Mutational analysis of a minibinder against a YdhG-like protein

The target was a YdhG-like domain-containing protein from Micrococcales: MAPRFASVDDYIASYPEETRTQLAGVRRAIREAAPHAAEKISYGMATFTVDGKPLIYYAGWKNHVGLYPVPTGDRTFERAIAPYRRAKDTVRFPISRPVPLELIGQITELCLQRRAAAADQSE

The starting design was a 64-residue minibinder: GKELSEDELMEAFLEKFFKKHGVDVEKLFVPDASDEDVEFVEEALKTYFSLEENKDNLLDYINQ

This is the structural model for those sequences.
Amino acid sequence: MAPRFASVDDYIASYPEETRTQLAGVRRAIREAAPHAAEKISYGMATFTVDGKPLIYYAGWKNHVGLYPVPTGDRTFERAIAPYRRAKDTVRFPISRPVPLELIGQITELCLQRRAAAADQSE
Amino acid sequence: GKELSEDELMEAFLEKFFKKHGVDVEKLFVPDASDEDVEFVEEALKTYFSLEENKDNLLDYINQ
Repeated sequence: MAPRFASVDDYIASYPEETRTQLAGVRRAIREAAPHAAEKISYGMATFTVDGKPLIYYAGWKNHVGLYPVPTGDRTFERAIAPYRRAKDTVRFPISRPVPLELIGQITELCLQRRAAAADQSE
Repeated sequence: GKELSEDELMEAFLEKFFKKHGVDVEKLFVPDASDEDVEFVEEALKTYFSLEENKDNLLDYINQ
């Protein structure tokens, strides 16, 4: 079983200051774009949930913050995300620079759009 | 019985994936995880999201 923290606050506090700053930035940007999402820890990662279902996971690593999943967007979005995309669903932000708050908001909005489209498909 | 939530499905998948590859999960989720360990975690997540697109494949993996 992966380590669990009691809260996202405790999770972020467990990291060195530089990483904590960037994790807090990611958290703020997601929260602002998804103000109704709840937060929890899922399998050792910080997680935002909508309607009890995971929307976005993020984790601090030695030199970056990882964000999962990051869906494919339109051409403009993909150009903006390209410096950070490591794989189909994986994005990394270096901790040595401020995380791109506006772009993280756009990622969050894309995730919400994909969630809403999937819900409509069920009907 | 209760159906597994999506969070519980991810947890079950990751436990199976790490066990199958003989990896100590406590080493992976630390601030100083090696680059190789980070790549491994991200490979696991990539595999998970690929399988989640087809729930039957995800359940087959978990139930092996």

The site combined a hydrophobic surface, including target Y43, M45, Y57, W61 and Y68, with basic side chains such as target K40, R86, K88 and R92. The binder covered it with two helices and their connecting loop. The structures and binding effects described here, however reasonable, were computed rather than measured. Each design was made by mutating the incumbent, the best binder up to that point, and was compared with it.

(1) L14T and F18V, both in helix 1, together ranked worse than the starting design. Binder T14 kept the leucine's contact with target Y43 and added target M1, whereas V18 lost the phenylalanine's marginal contact with that tyrosine. The hydrogen bond from binder D7 to target S42 also disappeared. Reduced hydrophobic bulk may have been responsible, but the two mutations were not separated.

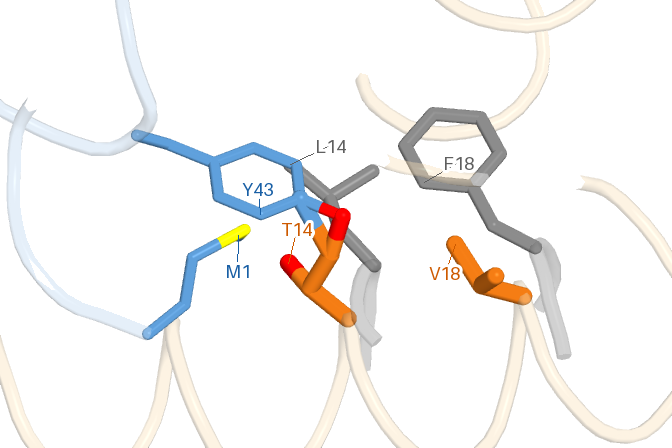
L14T and F18V beside target M1 and Y43, with old side chains in gray, new ones in orange and target residues in blue. Dashes in these pictures mark polar contacts in a single prediction; the discussion ignores those that don't recur across predictions.

(2) V25F in the loop, combined with E42V in helix 2, scored far below the starting design. Binder V25 had rested against target Y43, while binder E42 had a hydrogen bond to target Y68 and a salt bridge to target R92. Valine can form neither polar interaction, but the variant could not be placed reliably on the target, so the cause remained uncertain.

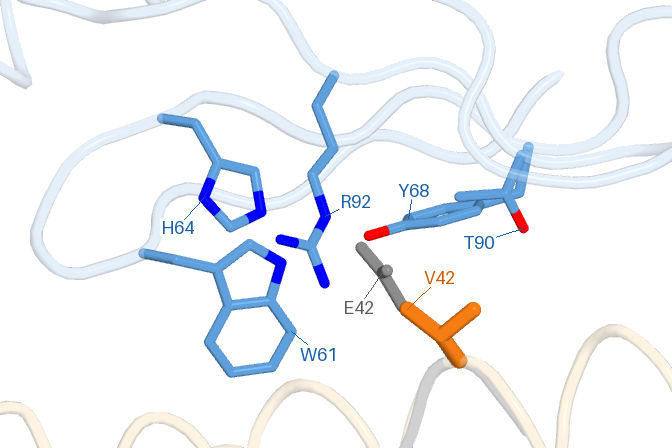
E42V, overlaid on the earlier design's pose, with target W61, H64, Y68, T90 and R92.

(3) F49L, in helix 2, was predicted to be harmful. The phenylalanine had lain against target Y57, Y68, P69 and D89, of which leucine reached only P69. The smaller side chain apparently could not span this partly aromatic patch, and the starting design remained the incumbent.

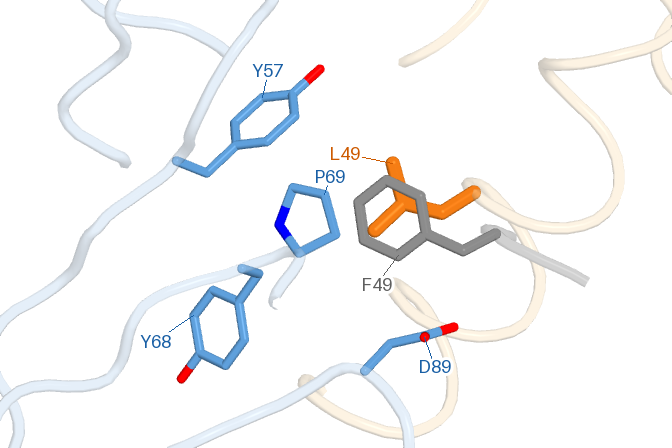
F49L with target Y57, Y68, P69 and D89.

(4) E15D, in helix 1, increased predicted affinity. Glutamate had only grazed target M1 and Y43, whereas aspartate packed against Y43 and formed a hydrogen bond with it. Since the charge was unchanged, the shorter side chain probably placed its carboxylate better. This design became the incumbent.

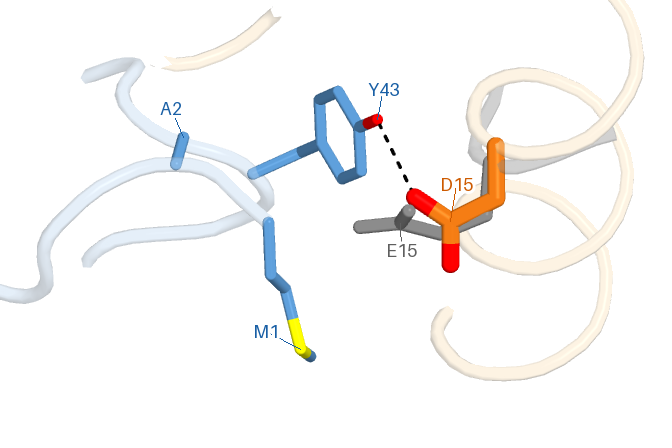
E15D near target M1, A2 and Y43.

(5) E11Q, in helix 1, was predicted to be harmless but offered no advantage, and was not retained. Glutamine lay against target Y43 as glutamate had, suggesting that this contact did not need a negative charge. Binder E6 and V25 lost contact with target P54 and Y43, respectively, at no evident cost.

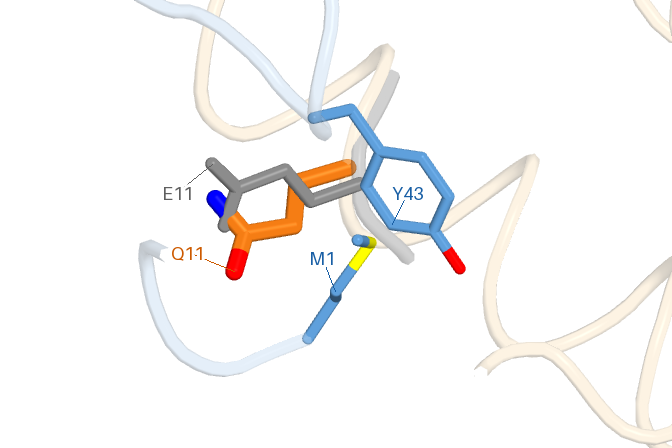
E11Q beside target M1 and Y43.

(6) The loop mutation E26V scored below the incumbent. Glutamate had brushed target M1, and valine made no persistent contact with the target. Elsewhere, binder E42 lost a hydrogen bond to target H64. The local contacts did little to explain the result, although an indirect effect through the loop was possible.

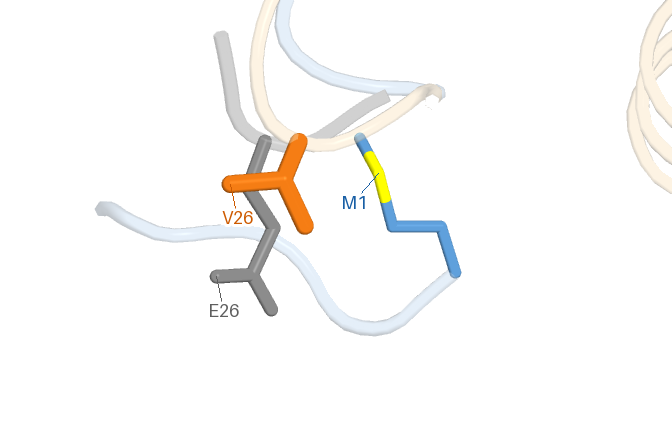
E26V and target M1.

(7) K46E, in helix 2, was predicted to be helpful and was carried forward with E15D. Lysine had scarcely reached target A87. Glutamate packed along the target loop at A87, K88 and D89, and formed hydrogen bonds with the backbone of target D89 and T90 and the T90 side chain. Backbone amides and hydroxyls are good partners for a carboxylate, and here they seemingly outweighed the nearby negative charge of target D89.

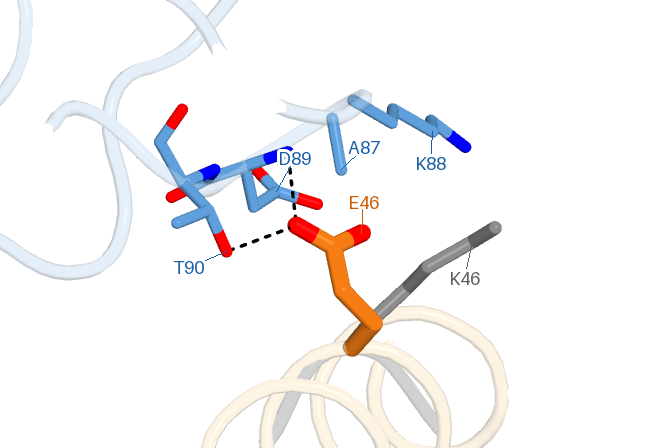
K46E beside target A87, K88, D89 and T90.

(8) With D15M in helix 1, predicted affinity decreased. Aspartate had engaged target Y43 through both packing and hydrogen bonds, whereas methionine hardly met it. Binder F18 also lost contact with this tyrosine. As in design 4, the position appeared to suit a short hydrogen-bond acceptor better than a longer side chain, and D15 was kept.

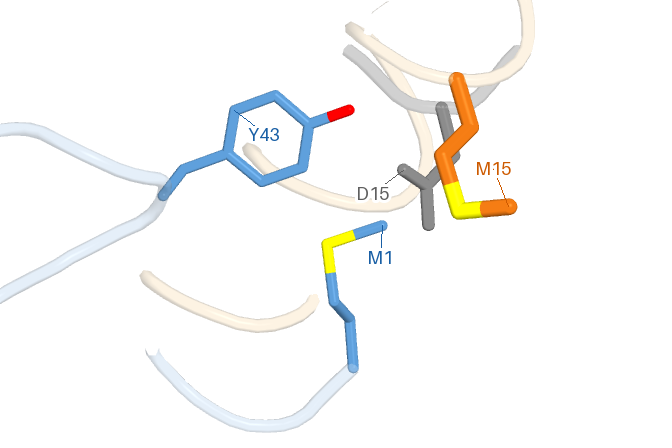
D15M with target M1 and Y43.

(9) F49Y, in helix 2, ranked worse. Tyrosine preserved the contacts with target Y68, P69 and D89 but lost the one with target Y57. Binder E42 gained a salt bridge to target R86 while ceasing to pack against target T90. An aromatic ring alone was therefore insufficient, perhaps because the added hydroxyl changed how the ring could sit.

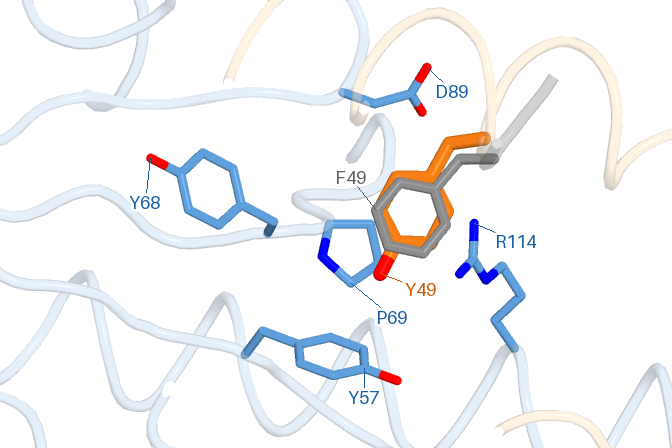
F49Y among target Y57, Y68, P69, D89 and R114.

(10) M10F, in helix 1, scored above the incumbent. Methionine had contacted target S42 and Y57, and phenylalanine kept both while extending to target Y43 and M45. The broad, rigid ring plausibly filled this largely hydrophobic surface more completely. M10F joined E15D and K46E in the new incumbent.

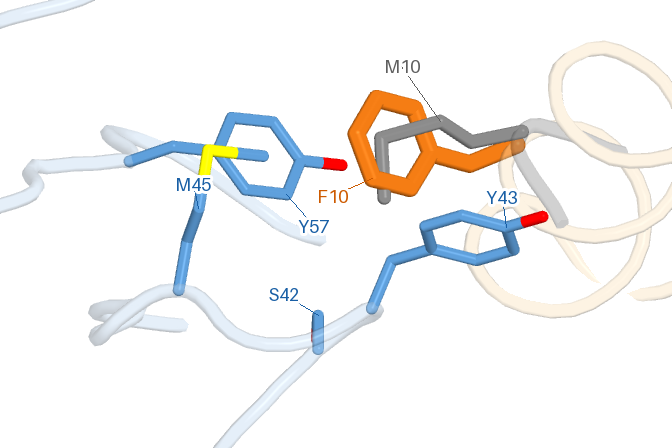
M10F with target S42, Y43, M45 and Y57.

(11) Pairing L14Y in helix 1 with F49N in helix 2 greatly decreased predicted affinity. Binder Y14 still lay against target Y43, but N49 exchanged all the phenylalanine's packing for a hydrogen bond to target D89. Polar links from binder D7 to target S42 and from binder E39 to target R92 were also lost. Designs 3 and 9 made position 49 the likelier cause, without excluding a contribution from L14Y.

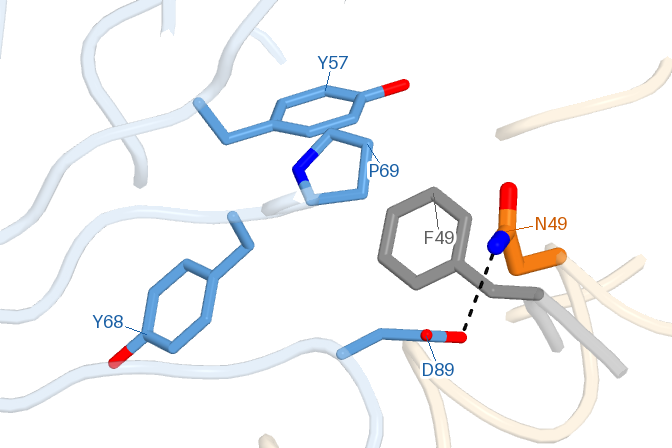
F49N with target Y57, Y68, P69 and D89.

(12) D7E, in helix 1, left predicted affinity essentially unchanged. Either acid formed a salt bridge with target K40 and a hydrogen bond with target S42. Glutamate added packing against target K40 and P54, while binder F10 lost contact with target Y43. The position seemed to tolerate both lengths, and the incumbent kept D7.

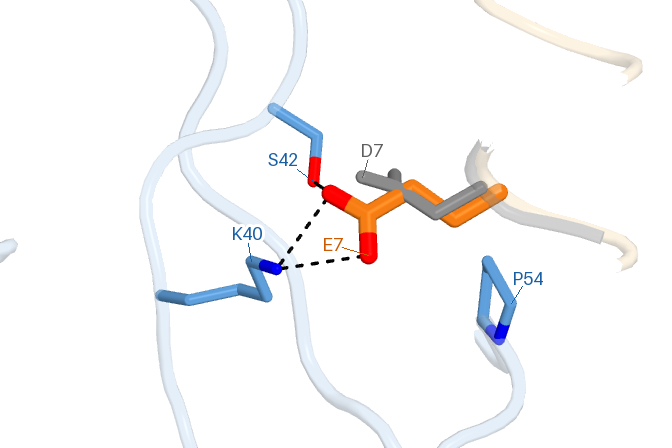
D7E beside target K40, S42 and P54.

(13) E42I, in helix 2, was predicted to be harmful. Isoleucine maintained packing against target Y68 and T90 but could not reproduce the hydrogen bond to Y68 or the salt bridge to target R92. Binder L45 also parted from target M45. Hydrophobic bulk was apparently an incomplete substitute for the carboxylate.

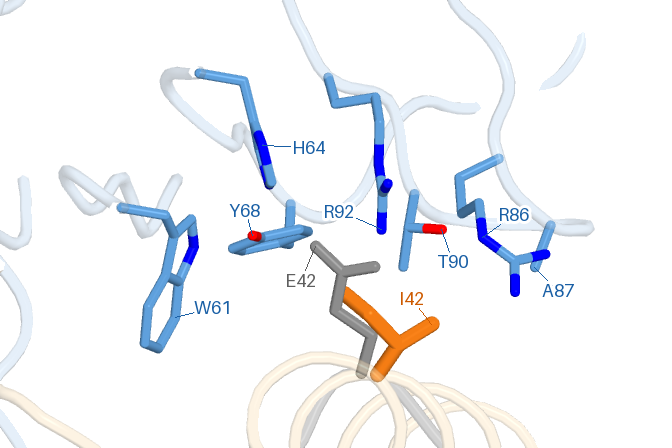
E42I with nearby target residues, including H64, Y68, T90 and R92.

(14) F49L in helix 2, now made in the incumbent from design 10, again ranked worse. Leucine touched target P69 and D89 but lost both target tyrosines, Y57 and Y68. The preference for phenylalanine thus persisted after the changes elsewhere in the binder.

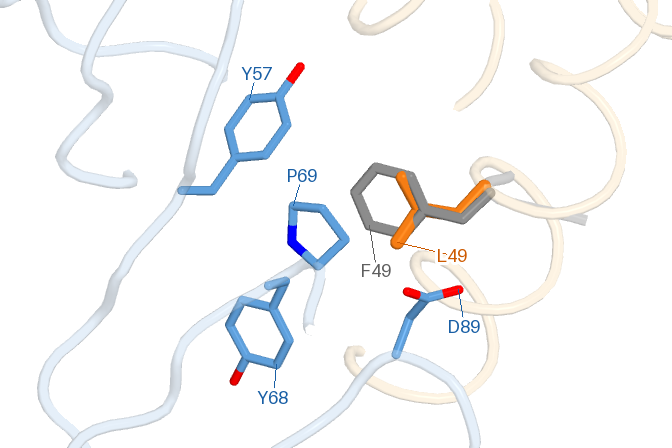
F49L beside target Y57, Y68, P69 and D89.

(15) E11R in helix 1 and V23A in the loop together ranked better, and both were carried forward. Arginine lay against target Y43 just as glutamate had, and binder position 23 had no stable target contact before or after. Arginine can interact favorably with aromatic rings, but the contacts did not explain the gain, and neither mutation could be credited alone.

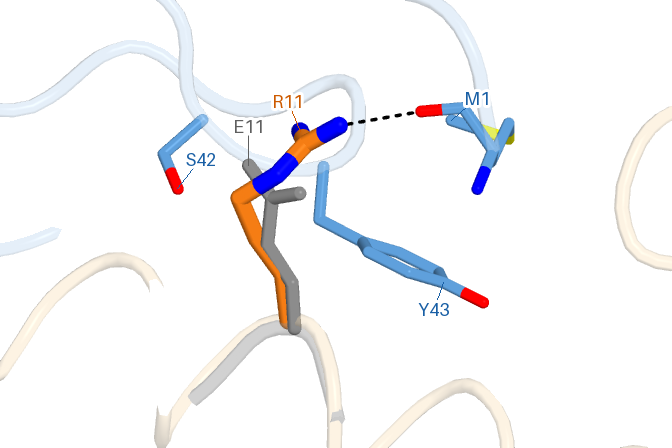
E11R near target M1, S42 and Y43.

(16) E42A, in helix 2, scored far below the incumbent. Alanine retained only the contact with target T90, giving up hydrogen bonds to target H64 and Y68, packing against Y68 and the salt bridge to target R92. Binder E53 also lost its salt bridge to target K88. Taken with the milder penalty for isoleucine, this suggested that both the bulk and the polar end of glutamate contributed.

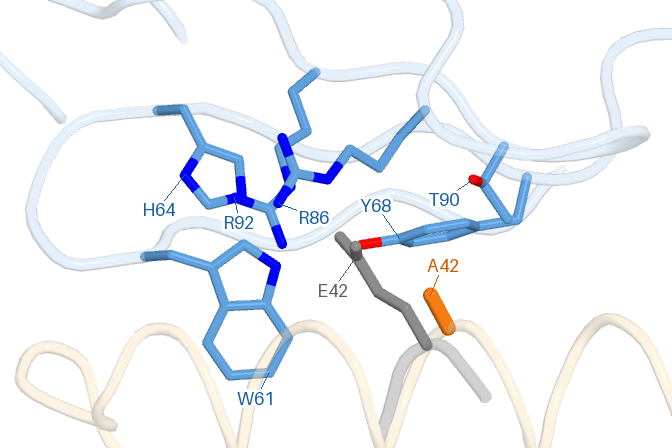
E42A among target W61, H64, Y68, R86, T90 and R92.

(17) The combination of P31I in the loop and E46D in helix 2 was predicted to be harmful. Binder I31 preserved proline's contact with target Y15 and its backbone hydrogen bond to target K62, and added target P16. Binder D46 still bonded to the backbone of target D89 and stayed near its negative charge, but lost the loop packing and the hydrogen bonds to target T90. Aspartate may have been too short, although removing proline could also have loosened the binder loop.

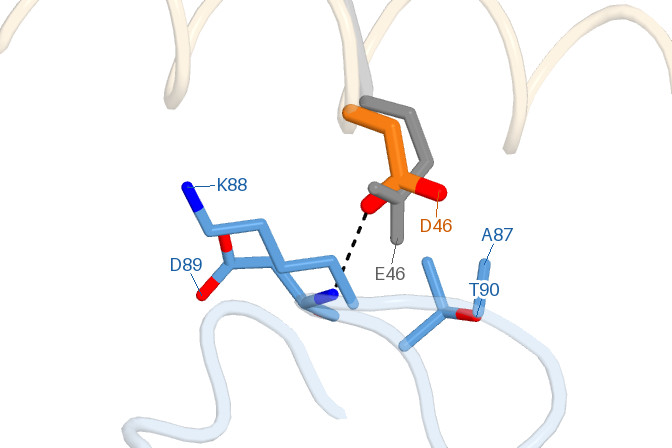
E46D with target A87, K88, D89 and T90.

The best binder overall was design 15, which carried M10F, E11R, E15D, V23A and K46E. It ranked far better than the starting design, and its interface was predicted with confidence.

Its sequence was: GKELSEDELFRAFLDKFFKKHGADVEKLFVPDASDEDVEFVEEALETYFSLEENKDNLLDYINQ

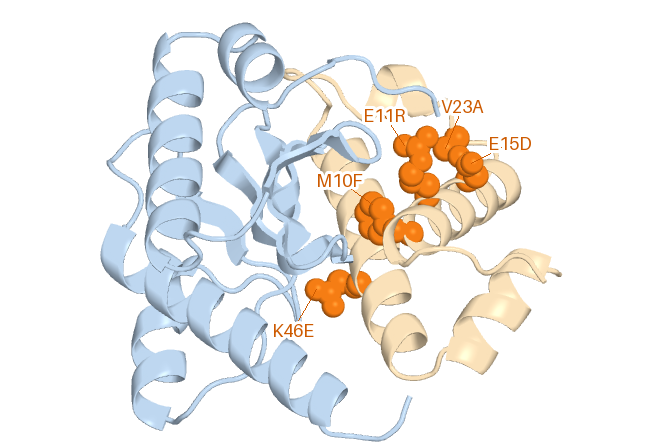
The final complex, with the target in pale blue, the binder in pale orange and side chains differing from the start as orange spheres.

In helix 2, the predictions favored glutamate at binder position 42, facing target H64, Y68 and R92, and a second glutamate at 46, reaching the target loop at D89 and T90. Binder position 49 called for phenylalanine, the only residue tried there that contacted target Y57. In helix 1, they favored phenylalanine at 10, against target M45 and Y57, and aspartate at 15, hydrogen-bonded to target Y43. Either acid served at binder position 7, opposite target K40, while binder R11 and A23 were supported only as a pair. Binder F29, V38 and V41 covered target W61 in the model, but alternatives were not examined.

The predictions argued against trading the carboxylates at binder positions 15 and 42 for nonpolar side chains, shrinking or hydroxylating binder F49, and placing valine at position 26. The pairs L14T with F18V and P31I with E46D were also disfavored. Overall, the modelled target preferred closely fitted phenyl rings on its hydrophobic surface, together with acidic side chains of suitable length to meet its hydrogen-bond donors and basic residues.